# Nanobody mutations at the interface with a bacterial response regulator

The target is a response regulator from a Betaproteobacteria bacterium, possibly a single domain of the protein.

Target sequence: MRVLVIEDNVDLRDYLRLALESQEYEVFTARNGQEALGYLNGHPVDVVLTDLFMPEMDGIETISTVRKQFPSVRVVAMSGRPGVDYLSVARELGVACTLRKPFEIDELLAALKNLQP

Starting nanobody, numbered sequentially along the chain: QVQLVESGGGLVQAGGSLRLSCAASGSSLIPPQMGWYRQAPGKQRDFLAVIFKIGVTAYADSVKGRFTISRDNAKNTAYLQMNSLKVEDTAVYYCAAIDYSDLEEDYWGQGTQVTVSS

This is the structural model for those sequences.
Amino acid sequence: MRVLVIEDNVDLRDYLRLALESQEYEVFTARNGQEALGYLNGHPVDVVLTDLFMPEMDGIETISTVRKQFPSVRVVAMSGRPGVDYLSVARELGVACTLRKPFEIDELLAALKNLQP
Amino acid sequence: QVQLVESGGGLVQAGGSLRLSCAASGSSLIPPQMGWYRQAPGKQRDFLAVIFKIGVTAYADSVKGRFTISRDNAKNTAYLQMNSLKVEDTAVYYCAAIDYSDLEEDYWGQGTQVTVSS
Repeated sequence: MRVLVIEDNVDLRDYLRLALESQEYEVFTARNGQEALGYLNGHPVDVVLTDLFMPEMDGIETISTVRKQFPSVRVVAMSGRPGVDYLSVARELGVACTLRKPFEIDELLAALKNLQP
Repeated sequence: QVQLVESGGGLVQAGGSLRLSCAASGSSLIPPQMGWYRQAPGKQRDFLAVIFKIGVTAYADSVKGRFTISRDNAKNTAYLQMNSLKVEDTAVYYCAAIDYSDLEEDYWGQGTQVTVSS
């Protein structure tokens, strides 16, 4: 399963990549939604894992665009920002799963296992 | 750094309507998120509505169906249409935004008073 991780924090992005690669996922990374969309235009991806708050192109815009342009790509949204229920907004946009930061890596792995055909 | 200015508050009778505006300035980028909150005397600030750059919205249950948030990205302005107002809606209404320059901070306006009389 090919996973594109969209996260602007380099330490978290690297952690997620290594953790997923250790479970035999094929992992690609992007810093924001614009990079991710550029990658998707040229490469097959099964799942996008995206943060909702990123520079340049936020995750809400990213989810909407991926859902419209790449409807077979499933989206997992993650957010730790308090206040507004951002993950509920992501669910209304049709993401396959949501993760509230901080989350244990086992939660992510379980979510991805549930998305496998 | 984004600056927010609210307008449109005032006195209205119960059952009436008001439209609030929030103009954003001081940033070259359209805020990814703008929203409305309110604070009644002696109470905590309550979330009401949020709108994202692409027009996606979310509402607190207490105002769903009565309040509508919208935005005009060309004018860098968000609006809150408030219908069927109740005395319980009396509060100071605050505009909030997230700016790309600091995604971890909310930016706030000074607030506009809305008073609903019976």

All structures and effects on binding are computed from predicted models of the interface, and none is measured.

## The CDR3 and CDR2 loops

With Glu105→Asp and Asp106→Tyr in the binder's CDR3, predicted association with the target deteriorates. The first mutation shortens an acidic side chain, and the second replaces a charge with an aromatic ring. Neither the starting design nor the variant has a reliable pose, so no contact explains the decline. The starting design remains the parent sequence.

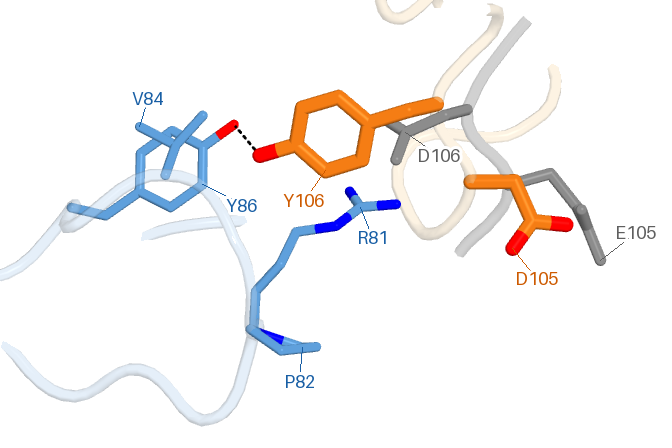
Asp106→Tyr and Glu105→Asp with target Arg81, Pro82, Val84 and Tyr86, showing old side chains in gray, new ones in orange and target residues in blue. In every panel, a dashed line is a polar contact in that particular model; the text goes by what most predictions agree on, which may be fewer bonds.

Introduced alone into the parent sequence, Asp106→Tyr impairs predicted binding. The pose is still unresolved, but this trial shows that the tyrosine is unfavorable without any change at binder position 105. Loss of the negative charge and added bulk are both possible causes. Asp106 is retained.

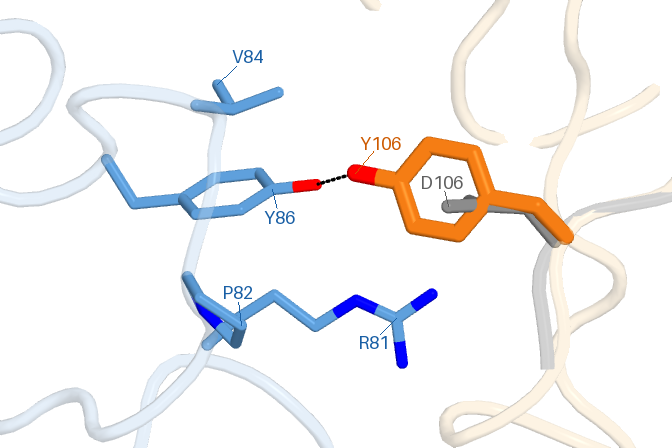
Asp106→Tyr with target Arg81, Pro82, Val84 and Tyr86.

The variant with Val56→Ile in CDR2 and Tyr100→Val in CDR3 is predicted to bind worse and is dropped. One hydrophobic side chain grows by a carbon, while the other position loses its ring and hydroxyl. Without a dependable pose, the cost cannot be traced to either.

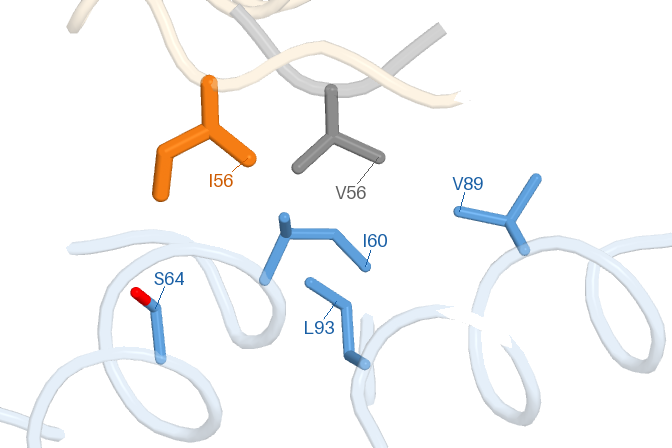
Val56→Ile with target Ile60, Ser64, Val89 and Leu93.

For Phe52→Val with Thr57→Tyr, both in CDR2, computed affinity is lower than that of the parent sequence. The pair removes an aromatic ring at one position and adds one at another. The binder's placement remains uncertain, which leaves the decline unexplained, and neither mutation is kept.

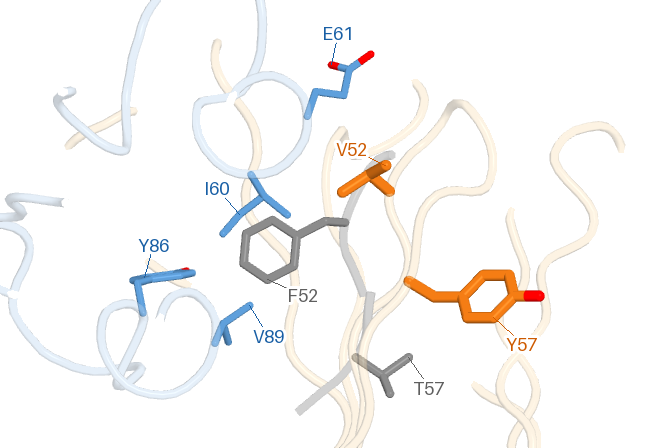
Phe52→Val and Thr57→Tyr with target Ile60, Glu61, Tyr86 and Val89.

Carrying Ala58→Leu in CDR2, the binder is expected to bind the target far more readily. A well-defined pose now appears, in which binder Leu58 rests against Val89 on a target helix. Leucine probably reaches a hydrophobic surface that alanine's methyl group is too short to cover. This single mutation accounts for the gain, and the variant becomes the parent sequence.

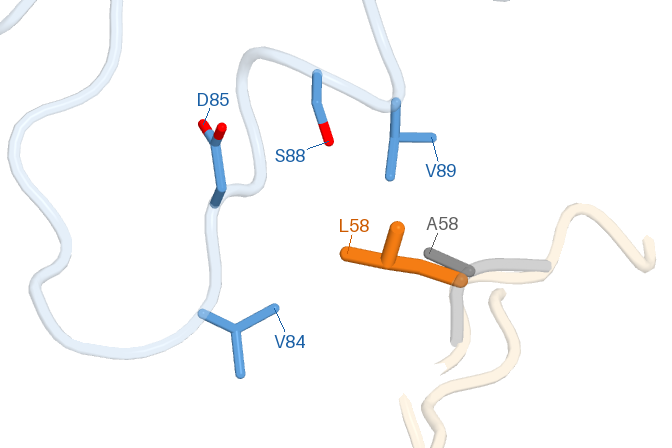
Ala58→Leu with target Val84, Asp85, Ser88 and Val89.

## CDR1 and the loops facing target Phe53

Following Gln33→Tyr in CDR1, the modelled complex is about equally stable. Binder Gln33 lies against target Tyr86 and hydrogen-bonds to it, whereas the tyrosine contacts target Phe53 and hydrogen-bonds to target Arg81. Binder Ile98 also loses its packing against Arg81. The gains and losses appear to cancel, and the mutation is not carried forward.

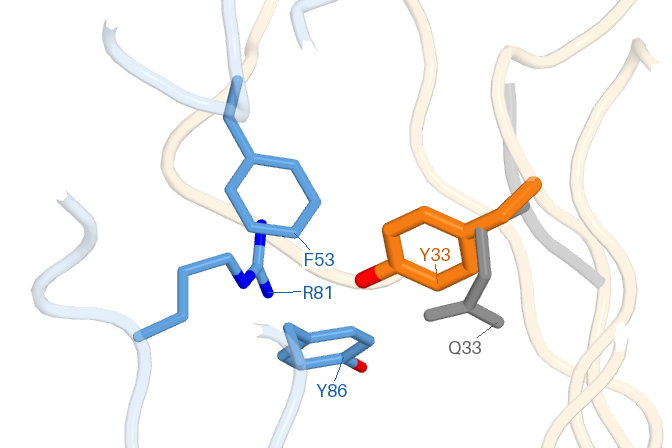
Gln33→Tyr with target Phe53, Arg81 and Tyr86.

With Ser101→Ala in CDR3, predicted association holds at about the same level. Neither side chain makes a persistent contact with the target, so the serine hydroxyl seems dispensable. The parent sequence is unchanged.

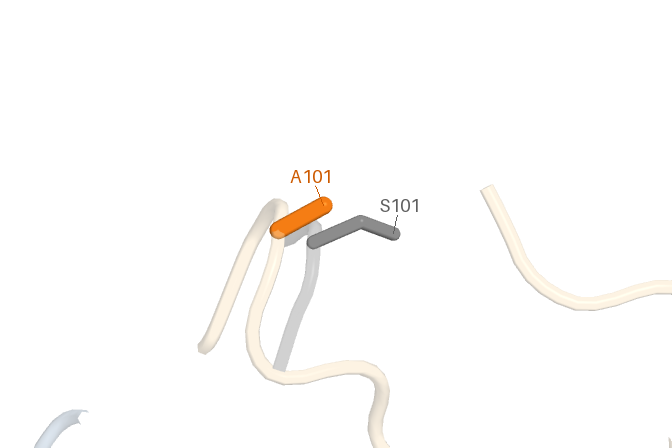
Ser101→Ala, with no target residue close enough to be drawn.

Placed together in the parent sequence, Phe52→Tyr in CDR2 and Ile98→Val in CDR3 severely impair predicted binding. In the parent, binder Phe52 sits among target Phe53, Ile60, Tyr86 and Val89, and binder Ile98 lies against target Phe53 and Arg81. The variant has no reliable pose and is discarded. A hydroxyl may be hard to accommodate in that largely nonpolar cluster, and valine may leave a gap, but the trial does not separate these effects.

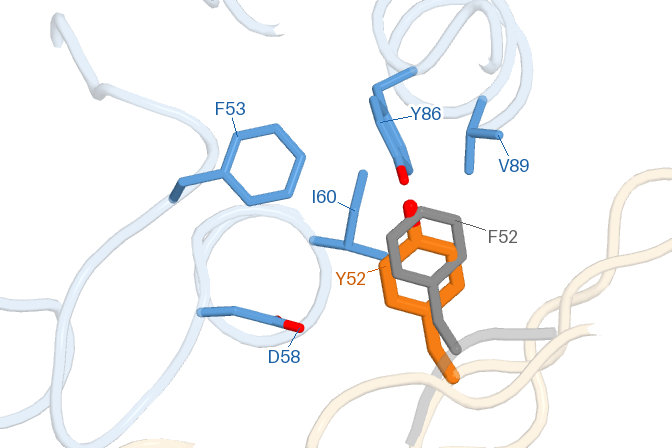
Phe52→Tyr with target Phe53, Asp58, Ile60, Tyr86 and Val89.

The Leu103→Ile variant in CDR3 is predicted to bind worse and is set aside. Binder Leu103 packs against target Met54 and Pro55, and its backbone hydrogen-bonds to target Arg81. Isoleucine touches target Phe53 and Met54 instead, losing both Pro55 and the hydrogen bond, while binder Phe52 loses contact with target Phe53. The two side chains are isomers, so shape seems to matter here: branching next to the backbone may shift the loop.

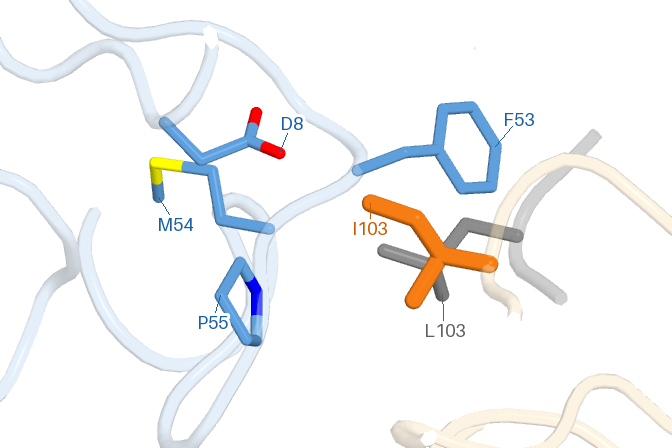
Leu103→Ile with target Asp8, Phe53, Met54 and Pro55.

## Combinations across the binding loops

For Lys53→Gly and Leu58→Asn in CDR2 with Leu103→Glu in CDR3, computed affinity is far lower than that of the parent sequence. Glycine cannot form the salt bridge that binder Lys53 makes with target Glu61. The other two mutations put polar groups where leucines cover target Val89, Met54 and Pro55. Any of the three could contribute to the loss of a defined pose, and none is retained.

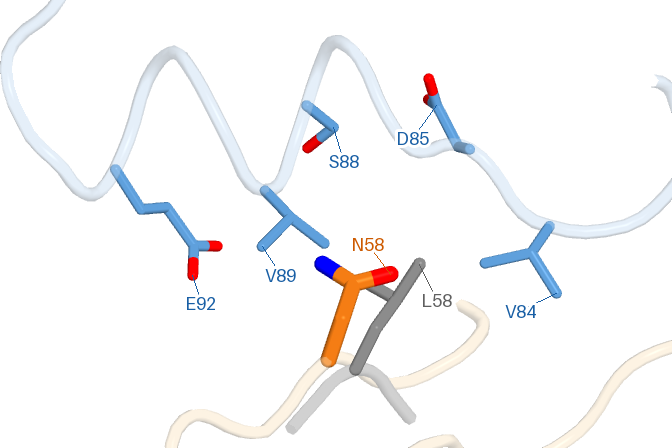
Leu58→Asn with target Val84, Asp85, Ser88, Val89 and Glu92.

Bearing Lys53→Arg, Leu58→Met and Tyr100→Lys, the binder is expected to bind far less readily. The first two mutations preserve charge and hydrophobicity, respectively, although they alter the shapes presented to target Glu61 and Val89. The third removes a ring that lies against target Pro55 and Glu56, along with the tyrosine's hydrogen bond to target Asp58. It is the largest chemical change, but its effect is not isolated. The variant has no settled pose and is rejected.

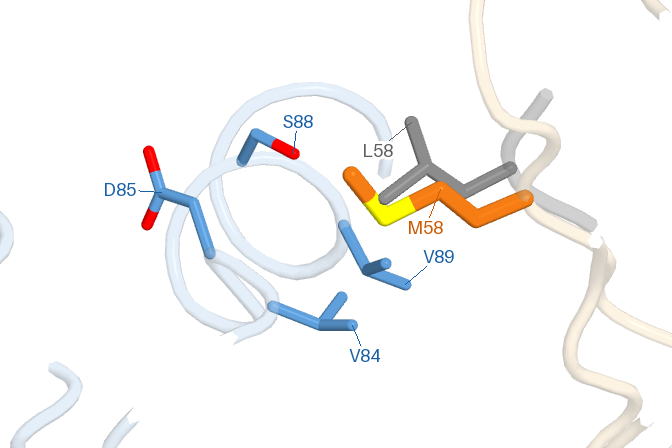
Leu58→Met with target Val84, Asp85, Ser88 and Val89.

Following Phe52→Ile and Tyr100→His, the modelled complex is much less stable. Isoleucine lacks the broad, flat face that binder Phe52 offers to target Phe53, Ile60, Tyr86 and Val89. Histidine is shorter than tyrosine and may not reach target Asp58. Both explanations are tentative because the variant cannot be placed with confidence. The parent sequence keeps both original residues.

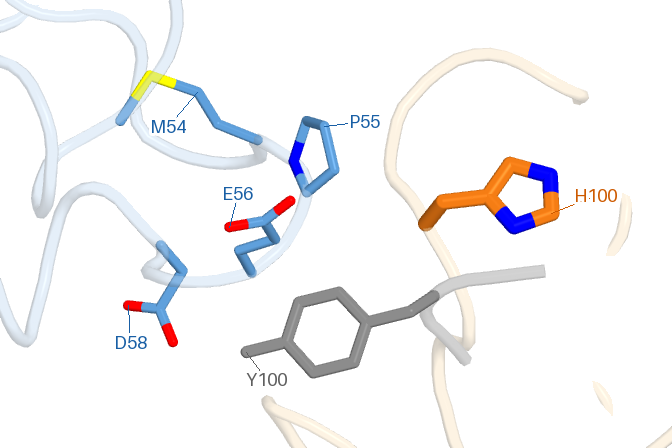
Tyr100→His with target Met54, Pro55, Glu56 and Asp58, with the variant laid onto the earlier design's pose.

With Glu104→Asp and Asp106→Arg in CDR3, predicted association deteriorates sharply. Binder Glu104 only grazes target Arg81, but binder Asp106 forms a salt bridge with it. Arginine at position 106 would set two positive charges close together, which makes this mutation the likelier cause, although it is not tested alone. The pose is lost and the pair is discarded.

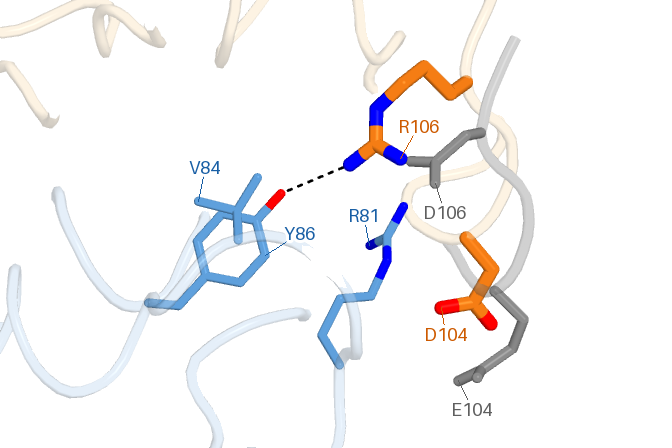
Asp106→Arg and Glu104→Asp with target Arg81, Val84 and Tyr86.

Added to the parent sequence, Gln33→Met, Leu58→Ala and Leu103→Glu greatly weaken predicted binding. Methionine cannot reproduce the hydrogen bond from binder Gln33 to target Tyr86, and glutamate brings a charge to the nonpolar surface of target Met54 and Pro55. Alanine at binder position 58 reverses the mutation that first produced a defined pose. That reversal could be enough to explain why the pose disappears, but the other two may contribute. None is carried forward.

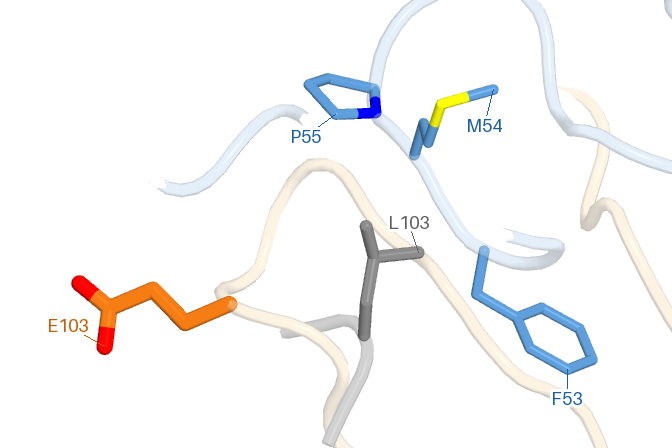
Leu103→Glu with target Phe53, Met54 and Pro55, with the variant laid onto the earlier design's pose.

The variant with Ile98→Gln and Leu103→Glu in CDR3 is predicted to bind far worse and is dropped. Here a pose persists. Binder Gln98 still touches target Phe53 and trades packing against target Arg81 for a hydrogen bond. Binder Glu103 keeps the backbone bond to Arg81 but loses target Met54 and Pro55. Binder Phe52 also parts from target Phe53, and binder Tyr100 loses its bond to target Asp58. One new polar contact apparently does not compensate for these losses.

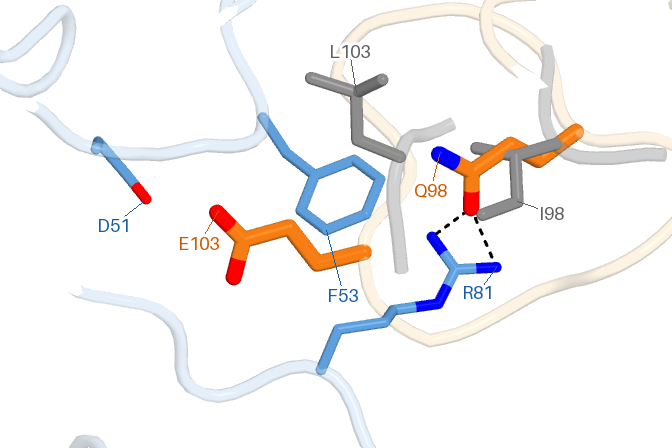
Leu103→Glu and Ile98→Gln with target Asp51, Phe53 and Arg81, with the old binder laid onto the new pose.

## CDR1 and the contacts around target Tyr86 and Arg81

For Ser28→Asn with Gln33→Thr in CDR1, computed affinity is higher than that of the parent sequence. Binder position 28 has no stable contact before or after. Binder Thr33 gives up glutamine's contacts with target Tyr86 and lies against target Phe53. Binder Val50 and Ile98 now meet Tyr86, and binder Val56 meets target Ile60, although binder Tyr100 loses its bond to target Asp58 and binder Leu103 loses target Met54. The shorter threonine may let the hydrophobic surfaces close together, but neither mutation is tested alone. Both enter the parent sequence.

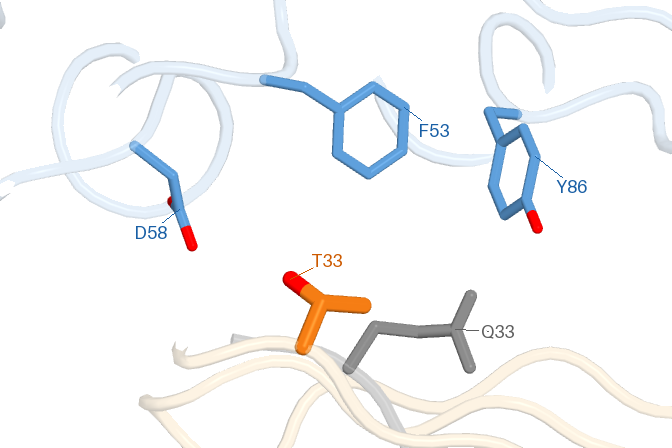
Gln33→Thr with target Phe53, Asp58 and Tyr86.

Carrying Leu58→Arg, Glu104→Ile and Asp106→Val, the binder is expected to bind much less readily. Arginine puts a charge where binder Leu58 covers target Val89, and valine removes the salt bridge between binder Asp106 and target Arg81. Binder Glu104 has no lasting contact in the parent, so the other two mutations are the more plausible causes. No credible pose remains, and the variant is rejected.

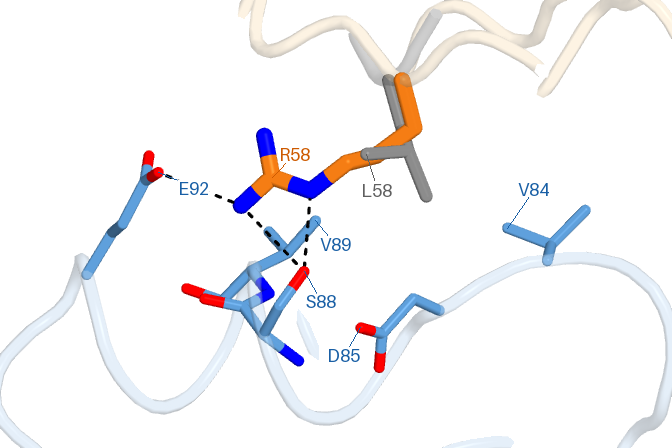
Leu58→Arg with target Val84, Asp85, Ser88, Val89 and Glu92.

Following Leu29→Phe and Pro32→Gly in CDR1 with Ser101→Ala in CDR3, the modelled complex is more stable. The original residues only brush target Glu56, Asp58 and Arg81, respectively, and their replacements make no consistent contact. Elsewhere, binder Tyr100 moves from target Met54 and Pro55 to pack against target Asp58 and regain its hydrogen bond. Binder Leu103 gains target Phe53, while binder Ile98 loses target Tyr86. The benefit therefore seems indirect, perhaps because a more flexible CDR1 lets CDR3 settle differently. Ser101→Ala alone was neutral in an earlier parent, which points toward the CDR1 pair without isolating either. All three are carried forward.

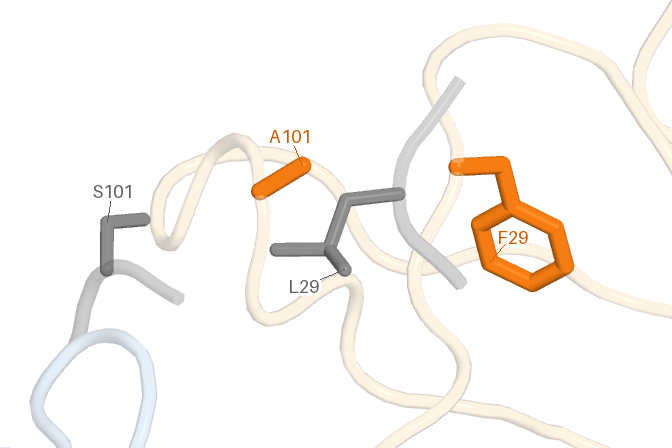
Ser101→Ala and Leu29→Phe, with the old binder laid onto the new pose and no target residue close enough to be drawn.

With Ile98→Trp and Asp106→Trp in CDR3, predicted association deteriorates markedly. Binder Ile98 fits against target Phe53 and Arg81, and binder Asp106 pairs with the charge of that same arginine. Two tryptophans remove the salt bridge and probably crowd the site. The variant has no dependable pose and is not kept.

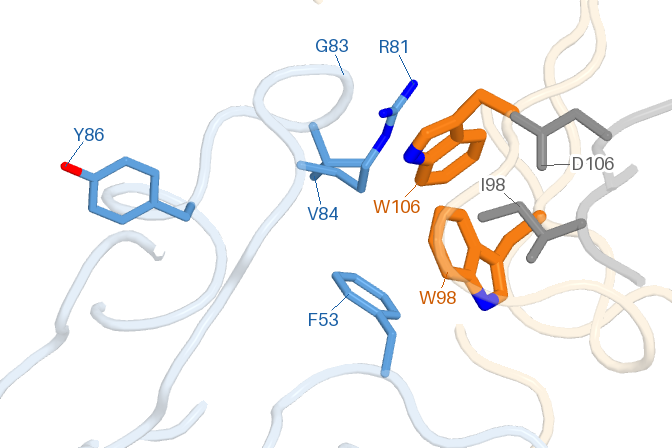
Ile98→Trp and Asp106→Trp with target Phe53, Arg81, Gly83, Val84 and Tyr86.

## What the predictions favor at this interface

The best design carries Ser28→Asn, Leu29→Phe, Pro32→Gly, Gln33→Thr, Ala58→Leu and Ser101→Ala. It has a confidently modelled interface and is predicted to bind far better than the starting design.

Final sequence: QVQLVESGGGLVQAGGSLRLSCAASGSNFIPGTMGWYRQAPGKQRDFLAVIFKIGVTLYADSVKGRFTISRDNAKNTAYLQMNSLKVEDTAVYYCAAIDYADLEEDYWGQGTQVTVSS

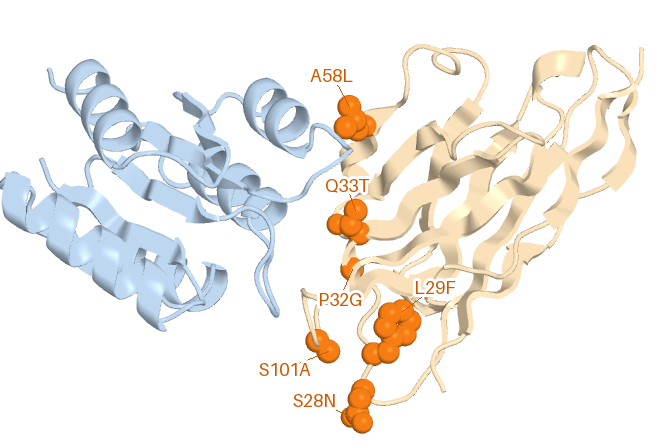
The whole final complex, with the target in pale blue, the binder in pale orange and the side chains that differ from the start as orange spheres.

The predictions favor a hydrophobic CDR2 surface against the target's helices. Binder Phe52 lies at its center, contacting target Ile60, Tyr86 and Val89 as well as loop residue Phe53. Binder Leu58 covers target Val89 and provides the largest gain. Around them, binder Val50 meets target Tyr86, binder Ile54 and Val56 meet target Ile60, and framework Phe47 meets target Val84.

Against the target's loops, the models favor a CDR3 that combines nonpolar packing with a few polar anchors. Binder Ile98 lies against target Phe53 and Arg81. Binder Leu103 covers target Phe53 and Met54 while its backbone bonds to Arg81. Binder Tyr100 supplies a ring and a hydrogen bond to target Asp58, and binder Asp106 supplies a negative charge for Arg81. CDR1 appears more tolerant, and the favored designs have a compact threonine at position 33.

The predictions argue against shortening binder Leu58 to alanine, replacing Leu103 with isoleucine, or replacing Asp106 with tyrosine. With less certainty, because the mutations come in combinations, they also disfavor replacing binder Phe52 or Tyr100, putting polar or charged side chains at positions 58 and 103, changing the size or polarity of Ile98, and giving up the negative charge that faces target Arg81.